User: The target is a death domain-containing protein from Paraburkholderia phenazinium: MISRLSERENALEHINAICLRLFDIWCQRRSTTALTYLLHCWPLMDSRPATVRRLHKTLSELRRTHLETIDAETEQALFELADWTDEILQDAPLPDRSLPMANRELVHAISG
The starting minibinder is: NLPGLSEEETKAVYRVLIPITELEIEILQAEIEELEKEGSEQAQRGVRLAKMVIKVDRYDLGVMSEVVNN

Computed backbone of the complex, before any changes:
């Protein structure tokens, strides 16, 4: 049977492509807040559960705190993301301890 | 401004990061050329990923350049 690693690599590529769609949409709208969140966790360089969970947590926080950045088009992309992240995470259950979120905001934080 | 830094300190950091980011783009572009010569499916995946990283780097350059020049 073919390794589940190649299925994770395929899912990873889809996740990165959907995030590229979001990037292009938010650039066109000049949604700098949404871009700051996205660039905290994208592109994904591997399919480790911690990497994928960081994407999920970051975009969930964006949705929770900045709902104005989300419309039907971006909602559809986020729904597709959830499907692909579930594909990766179903094979690697979360340990009892939560991993801390990596802080990339320093490079992308533009405070005025 | 970066957290805990003044406007001028932020500009000083960005002036350092800009050429580092430009060098990263050049390195990734060279990597893309080598991967395109290889032509395998895995190499093609690497090309697509490197192009995405370059897009992010160019966005970051735009942000940093605007802060430094204004």
């Amino acid at each position: 049977m073919i390794s589940r690693l190649s299925e994770r690599e395929n899912a990873l590529e889809h996740i990165n492509a959907i995030c590229l769609r979001l990037f292009d949409i938010w650039c066109q709208r000049r949604s700098t807040t949404a871009l700051t969140y996205l660039l905290h966790c994208w592109p994904l360089m591997d399919s480790r559960p911690a990497t994928v969970r960081r994407l999920h947590k970051t975009l969930s926080e964006l949705r929770r705190t900045h709902l104005e950045t989300i419309d039907a088009e971006t909602e559809q992309a986020l729904f597709e993301l959830a499907d692909w992240t579930d594909e990766i995470l179903q094979d690697a259950p979360l340990p009892d301890r939560s991993l801390p979120m990596a802080n990339r905001e320093l490079v992308h934080a533009i405070s005025g | 401004n970066l957290p805990g830094l003044s406007e001028e300190e932020t500009k000083a950091v960005y002036r350092v990061l800009i050429p580092i980011t430009e060098l990263e783009i050049e390195i990734l572009q060279a990597e893309i050329e080598e991967l395109e010569k290889e032509g395998s499916e895995q190499a093609q995946r690497g090309v697509r990923l490197a192009k995405m990283v370059i897009k992010v780097d160019r966005y970051d350059l735009g942000v940093m350049s605007e802060v430094v020049n204004n």
Where do they meet?

Expert: The binder's second helix covers a hydrophobic patch that includes target L20, F23, L35, L39, W42 and P43, with salt bridges to target E13 and D24. All structures and effects described here come from computation, not measurement.

User: Binder V53 rests on target P43, and binder D60 hydrogen-bonds to target H108. Is predicted binding lower or higher after V53F/D60L?

Expert: Higher, so this becomes the baseline. F53 reaches target M45 as well as P43, and L60 trades the hydrogen bond for packing on target I110. Both plausibly bury more nonpolar surface, though their contributions can't be separated.

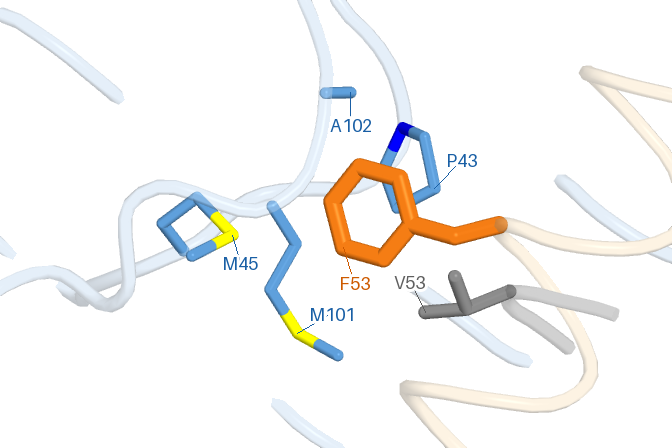
V53F beside target P43, M45, M101 and A102, with the old side chain gray, the new orange and target residues blue. The close-ups each come from a single predicted structure, whose polar contacts are dashed; a bond that most other predictions lack is treated as absent in the text.

User: Binder R48 forms a salt bridge with target E13, and binder L60 lies against target I110. What's the likely effect of R48Y/L60Y?

Expert: Likely a large loss in binding, so both are dropped. No reliable pose emerges. Losing the charge pair or crowding position 60 could be responsible.

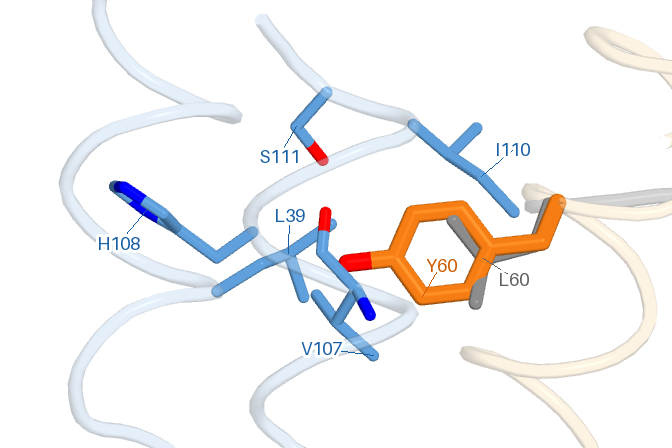
L60Y, laid onto the baseline pose, near target L39, V107 and I110.

User: Binder F53 covers target P43 and M45, and binder Y59 meets target F23, L35 and L39. Report the expected outcome of F53I/Y59F.

Expert: Likely impaired relative to the baseline, which stays. The binder's placement becomes uncertain, perhaps because isoleucine covers less than the ring, or because the tyrosine hydroxyl matters.

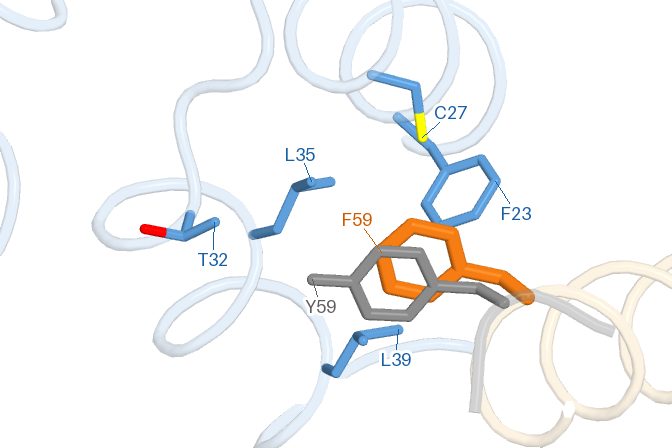
Y59F among target F23, C27, L35 and L39.

User: Binder G46 and D57 have no steady partners, while binder M52 touches target N16, L20 and W42. Does G46Q/M52I/D57Y lower or raise predicted binding?

Expert: It raises it, and all three carry forward. Y57 hydrogen-bonds to target N103's backbone and packs against L106 and V107. I52 exchanges target L20 for P43, and Q46 grazes target L99. Binder Y14, E24 and F53 also gain contacts with target I110, L106 and V107, respectively. Wider coverage of the target's C-terminal stretch probably helps, but no replacement is isolated.

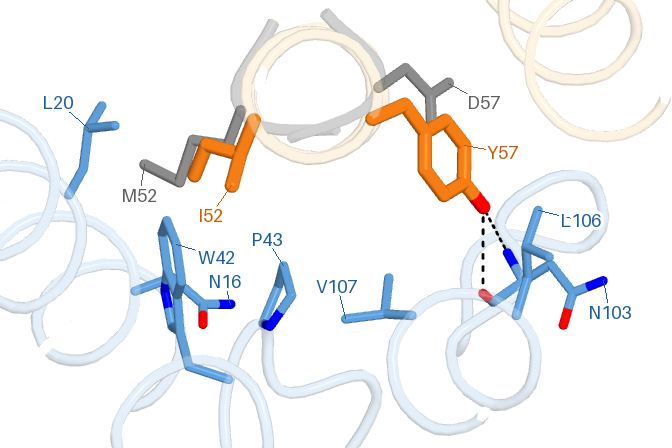
M52I and D57Y with target N16, W42, P43, N103, L106 and V107.

User: Binder E26, in the first helix, makes no lasting target contact. What's the likely effect of E26K?

Expert: Likely a gain in binding, and K26 joins the baseline. It has no steady partner either, so contacts don't explain the result.

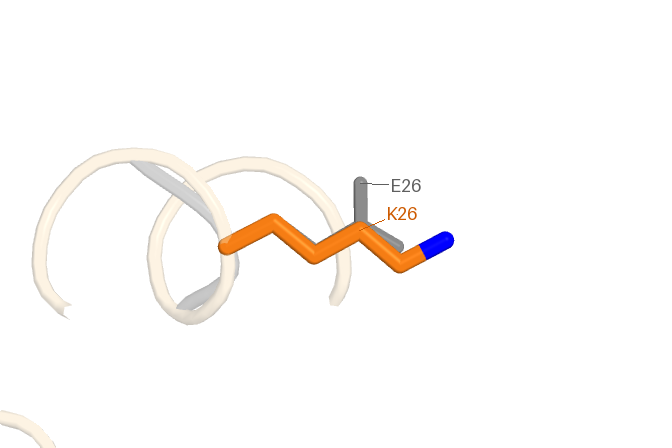
E26K, with no target residue close enough to draw.

User: Binder Q46 now brushes target P100, binder L49 meets target L99, and binder L60 sits among target L39, V107 and I110. What is expected of Q46W/L49T/L60M?

Expert: Likely much weaker binding than the baseline, which stands. W46 touches target L99 and M101, T49 and F53 reach target M101, and M60 keeps leucine's partners. However, binder E24 loses target L106 and F53 loses target V107, suggesting that packing around M101 comes at the neighboring helix's expense.

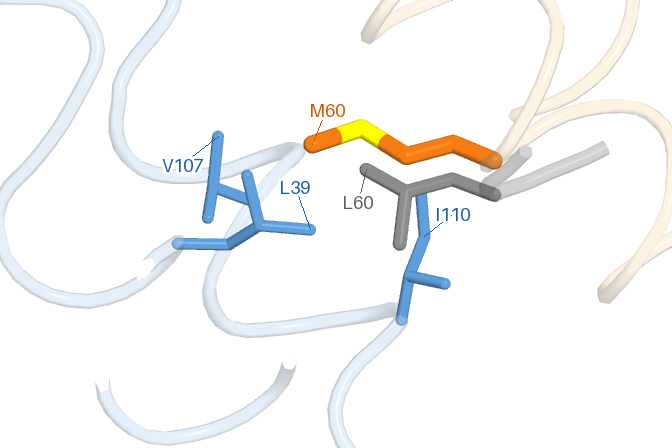
L60M among target L39, V107 and I110.

User: Binder E31 touches target M101. Binder K55 lies across target L20 and F23 and pairs with D24, while binder Y59 contacts target F23, C27, L35 and L39. Is predicted binding lower or higher after E31V/K55M/Y59Q?

Expert: Far lower, with no dependable pose, so none is kept. Removing both a salt bridge and an aromatic ring may undermine the grip around target F23.

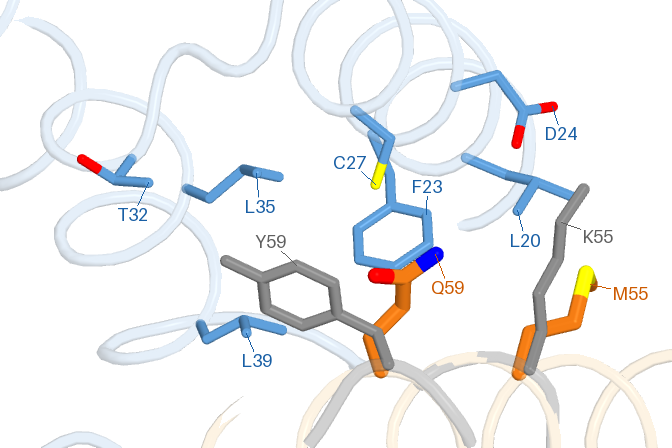
Y59Q and K55M, laid onto the baseline pose, near target F23, D24 and L39.

User: Binder Y57 engages target N103, L106 and V107, and Y59 sits as before. What's the likely effect of Y57R/Y59N?

Expert: Likely a large loss, leaving the baseline unchanged. The complex can't be modelled with confidence. Polar side chains probably substitute poorly for rings on these largely nonpolar surfaces.

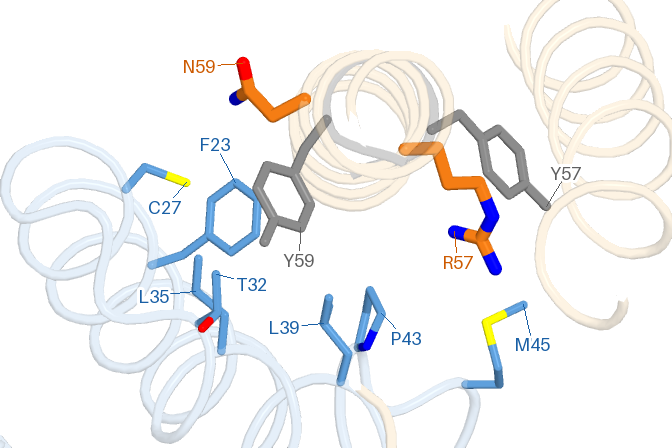
Y59N and Y57R with target F23, C27, L39, P43 and M45.

User: Report the expected outcome of Y59F alone, at that same patch of target F23, C27, L35 and L39.

Expert: Likely impaired, so tyrosine stays. F59 keeps the same partners, while binder Y14 loses its hydrogen bond to target I110's backbone. The hydroxyl at 59 seems useful, although the contacts don't show why.

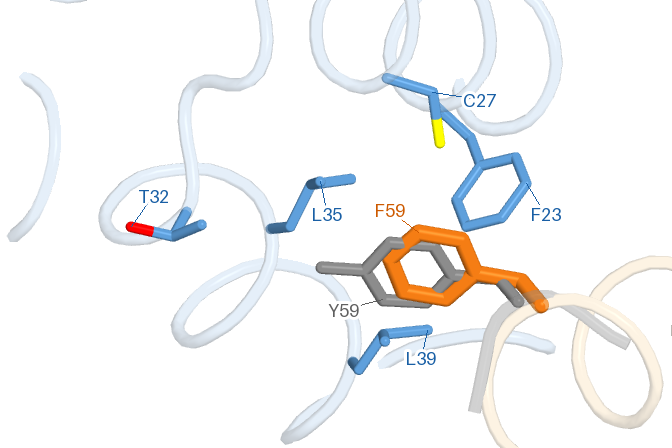
Y59F beside target F23, C27, T32, L35 and L39.

User: Binder K55 spans target L20 and F23 and bridges to D24. Does K55E lower or raise predicted binding?

Expert: It lowers it sharply and is discarded. No trustworthy pose remains. Glutamate removes the salt bridge and presumably repels target D24.

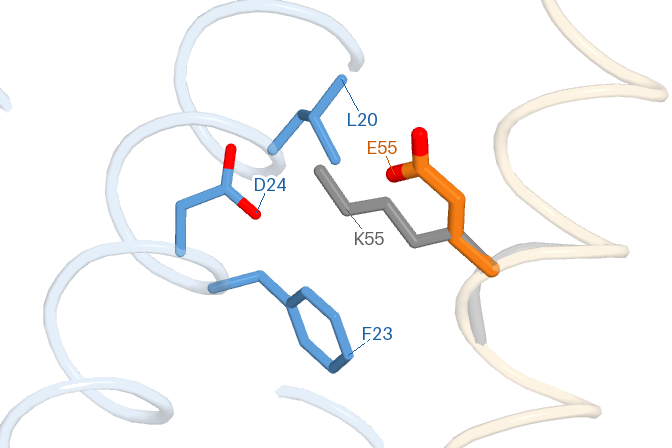
K55E, laid onto the baseline pose, near target L20, F23 and D24.

User: Binder L2 skims target A109, I110 and G112, binder R45 now only grazes target E9 and E13, and binder L49 meets target L99. What's the likely effect of L2Q/R45H/L49M?

Expert: Likely a loss, so the baseline holds. Q2 hydrogen-bonds to target A109's backbone, H45 hydrogen-bonds to target E13, and M49 adds target N16, while binder Y14's hydrogen bond disappears. Giving up a positive charge near the target's glutamates may outweigh the additions.

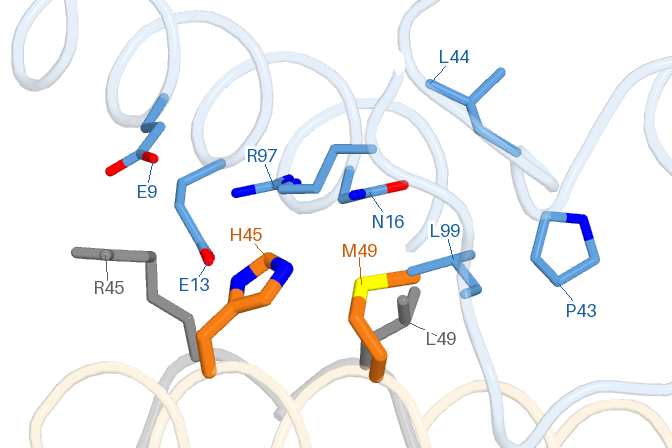
L49M and R45H near target E9, E13, N16 and L99.

User: What is expected of L2F, at that same light contact with the target's C-terminus?

Expert: Binding is likely comparable to the baseline, and leucine stays. F2 settles against target A109, and binder Y14 again loses its hydrogen bond. These may offset each other, or neither may matter much.

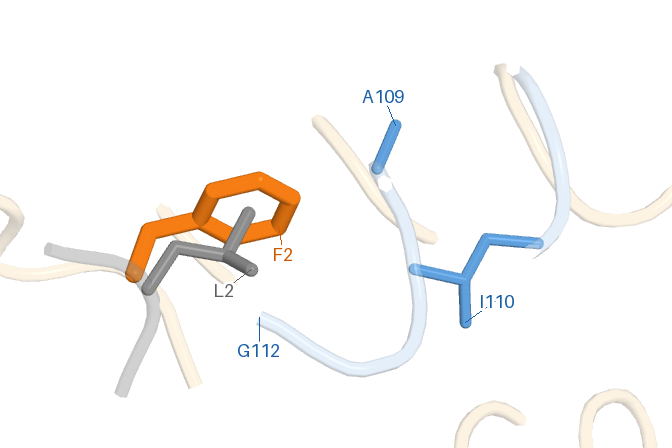
L2F beside target A109, I110 and G112.

User: Binder Y14 hydrogen-bonds to target I110's backbone. Is predicted binding lower or higher after Y14H?

Expert: Higher, making this the baseline. H14 only brushes target I110, but binder L17 now packs there, and binder L35 and Q46 reach target M101. The smaller ring may let the binder settle closer, and the hydrogen bond appears dispensable.

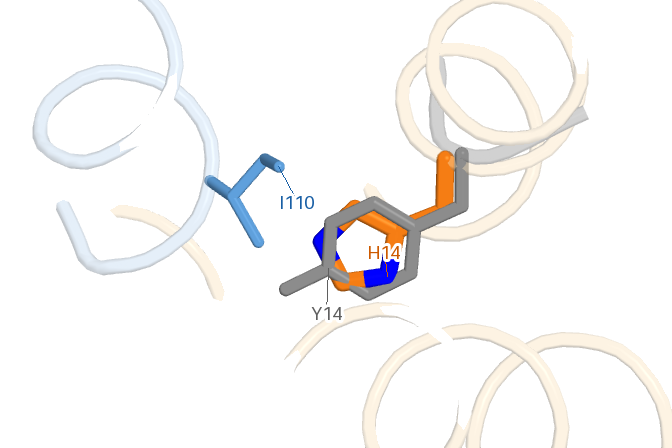
Y14H next to target I110.

User: Binder R48 pairs with target E13, and binder K55 with target D24. Binder F53 now contacts target P43, M45, A102, R104 and V107. What's the likely effect of R48S/F53T/K55Q?

Expert: Likely a large loss, and none carries forward. The binder has no convincing placement, plausibly because salt bridges and a central ring vanish together.

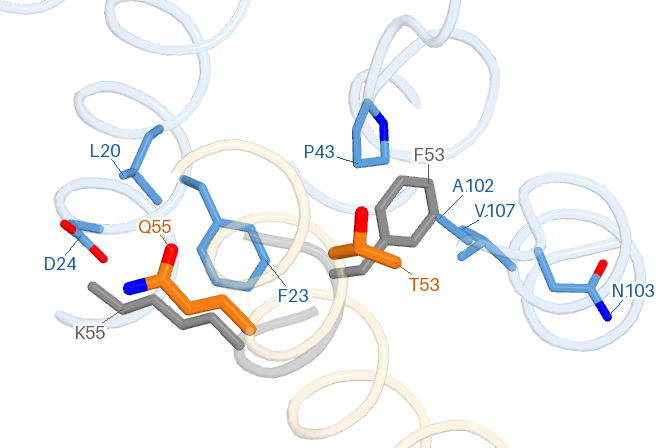
F53T and K55Q, laid onto the baseline pose, near target D24, P43 and V107.

User: Binder E24 leans on target L106. Report the expected outcome of E24L.

Expert: Likely impaired, so glutamate stays. L24 scarcely reaches target L106, binder I20 loses that residue, and binder L28 and L35 lose target M101. The branched side chain may shift the first helix, so extra hydrophobicity needn't improve packing.

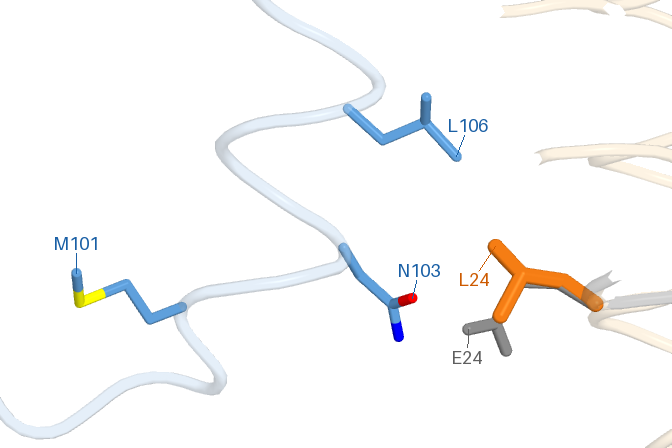
E24L near target M101, N103 and L106.

User: Binder F53 still lies between target P43 and V107, and binder Y59 against the target's F23 patch. Does F53Y/Y59W lower or raise predicted binding?

Expert: It lowers it greatly, and both are rejected. W59 keeps tyrosine's partners. Y53 packs on target P43 and hydrogen-bonds to its backbone, but loses M45, A102, R104 and V107. Binder L17, E24 and L35 lose contacts too, suggesting that the added bulk disrupts the fit.

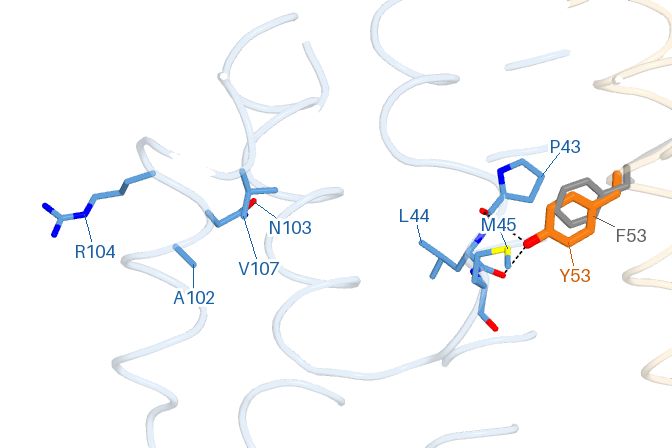
F53Y with target P43, M45, A102, R104 and V107.

User: Which design is best overall, and what does this target want?

Expert: The best, predicted to bind far better than the start, carries Y14H/E26K/G46Q/M52I/V53F/D57Y/D60L: NLPGLSEEETKAVHRVLIPITELEIKILQAEIEELEKEGSEQAQRQVRLAKIFIKVYRYLLGVMSEVVNN

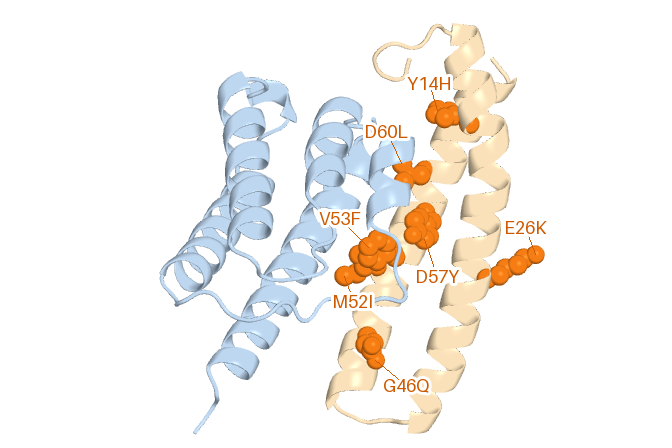
The final complex, target pale blue and binder pale orange, with side chains that differ from the start as orange spheres.

The predictions favor a second helix with a nonpolar face: I52 and V56 against target W42, F53 between target P43 and V107, Y57 on target L106 and V107, Y59 on the target's F23 patch, and L60 against target L39 and I110. Positive charges flank it, with binder K55 facing target D24, and binder R45 and R48 facing target E13. In the first helix, they favor H14, E24 and K26, along with packing on target M101, L106 and I110.

They disfavor an acid at binder position 55, phenylalanine at 59 and leucine at 24. Less certainly, since these replacements come in groups, they also disfavor removing the arginines, putting small or polar side chains in place of the central rings, and enlarging positions 53, 59 or 60.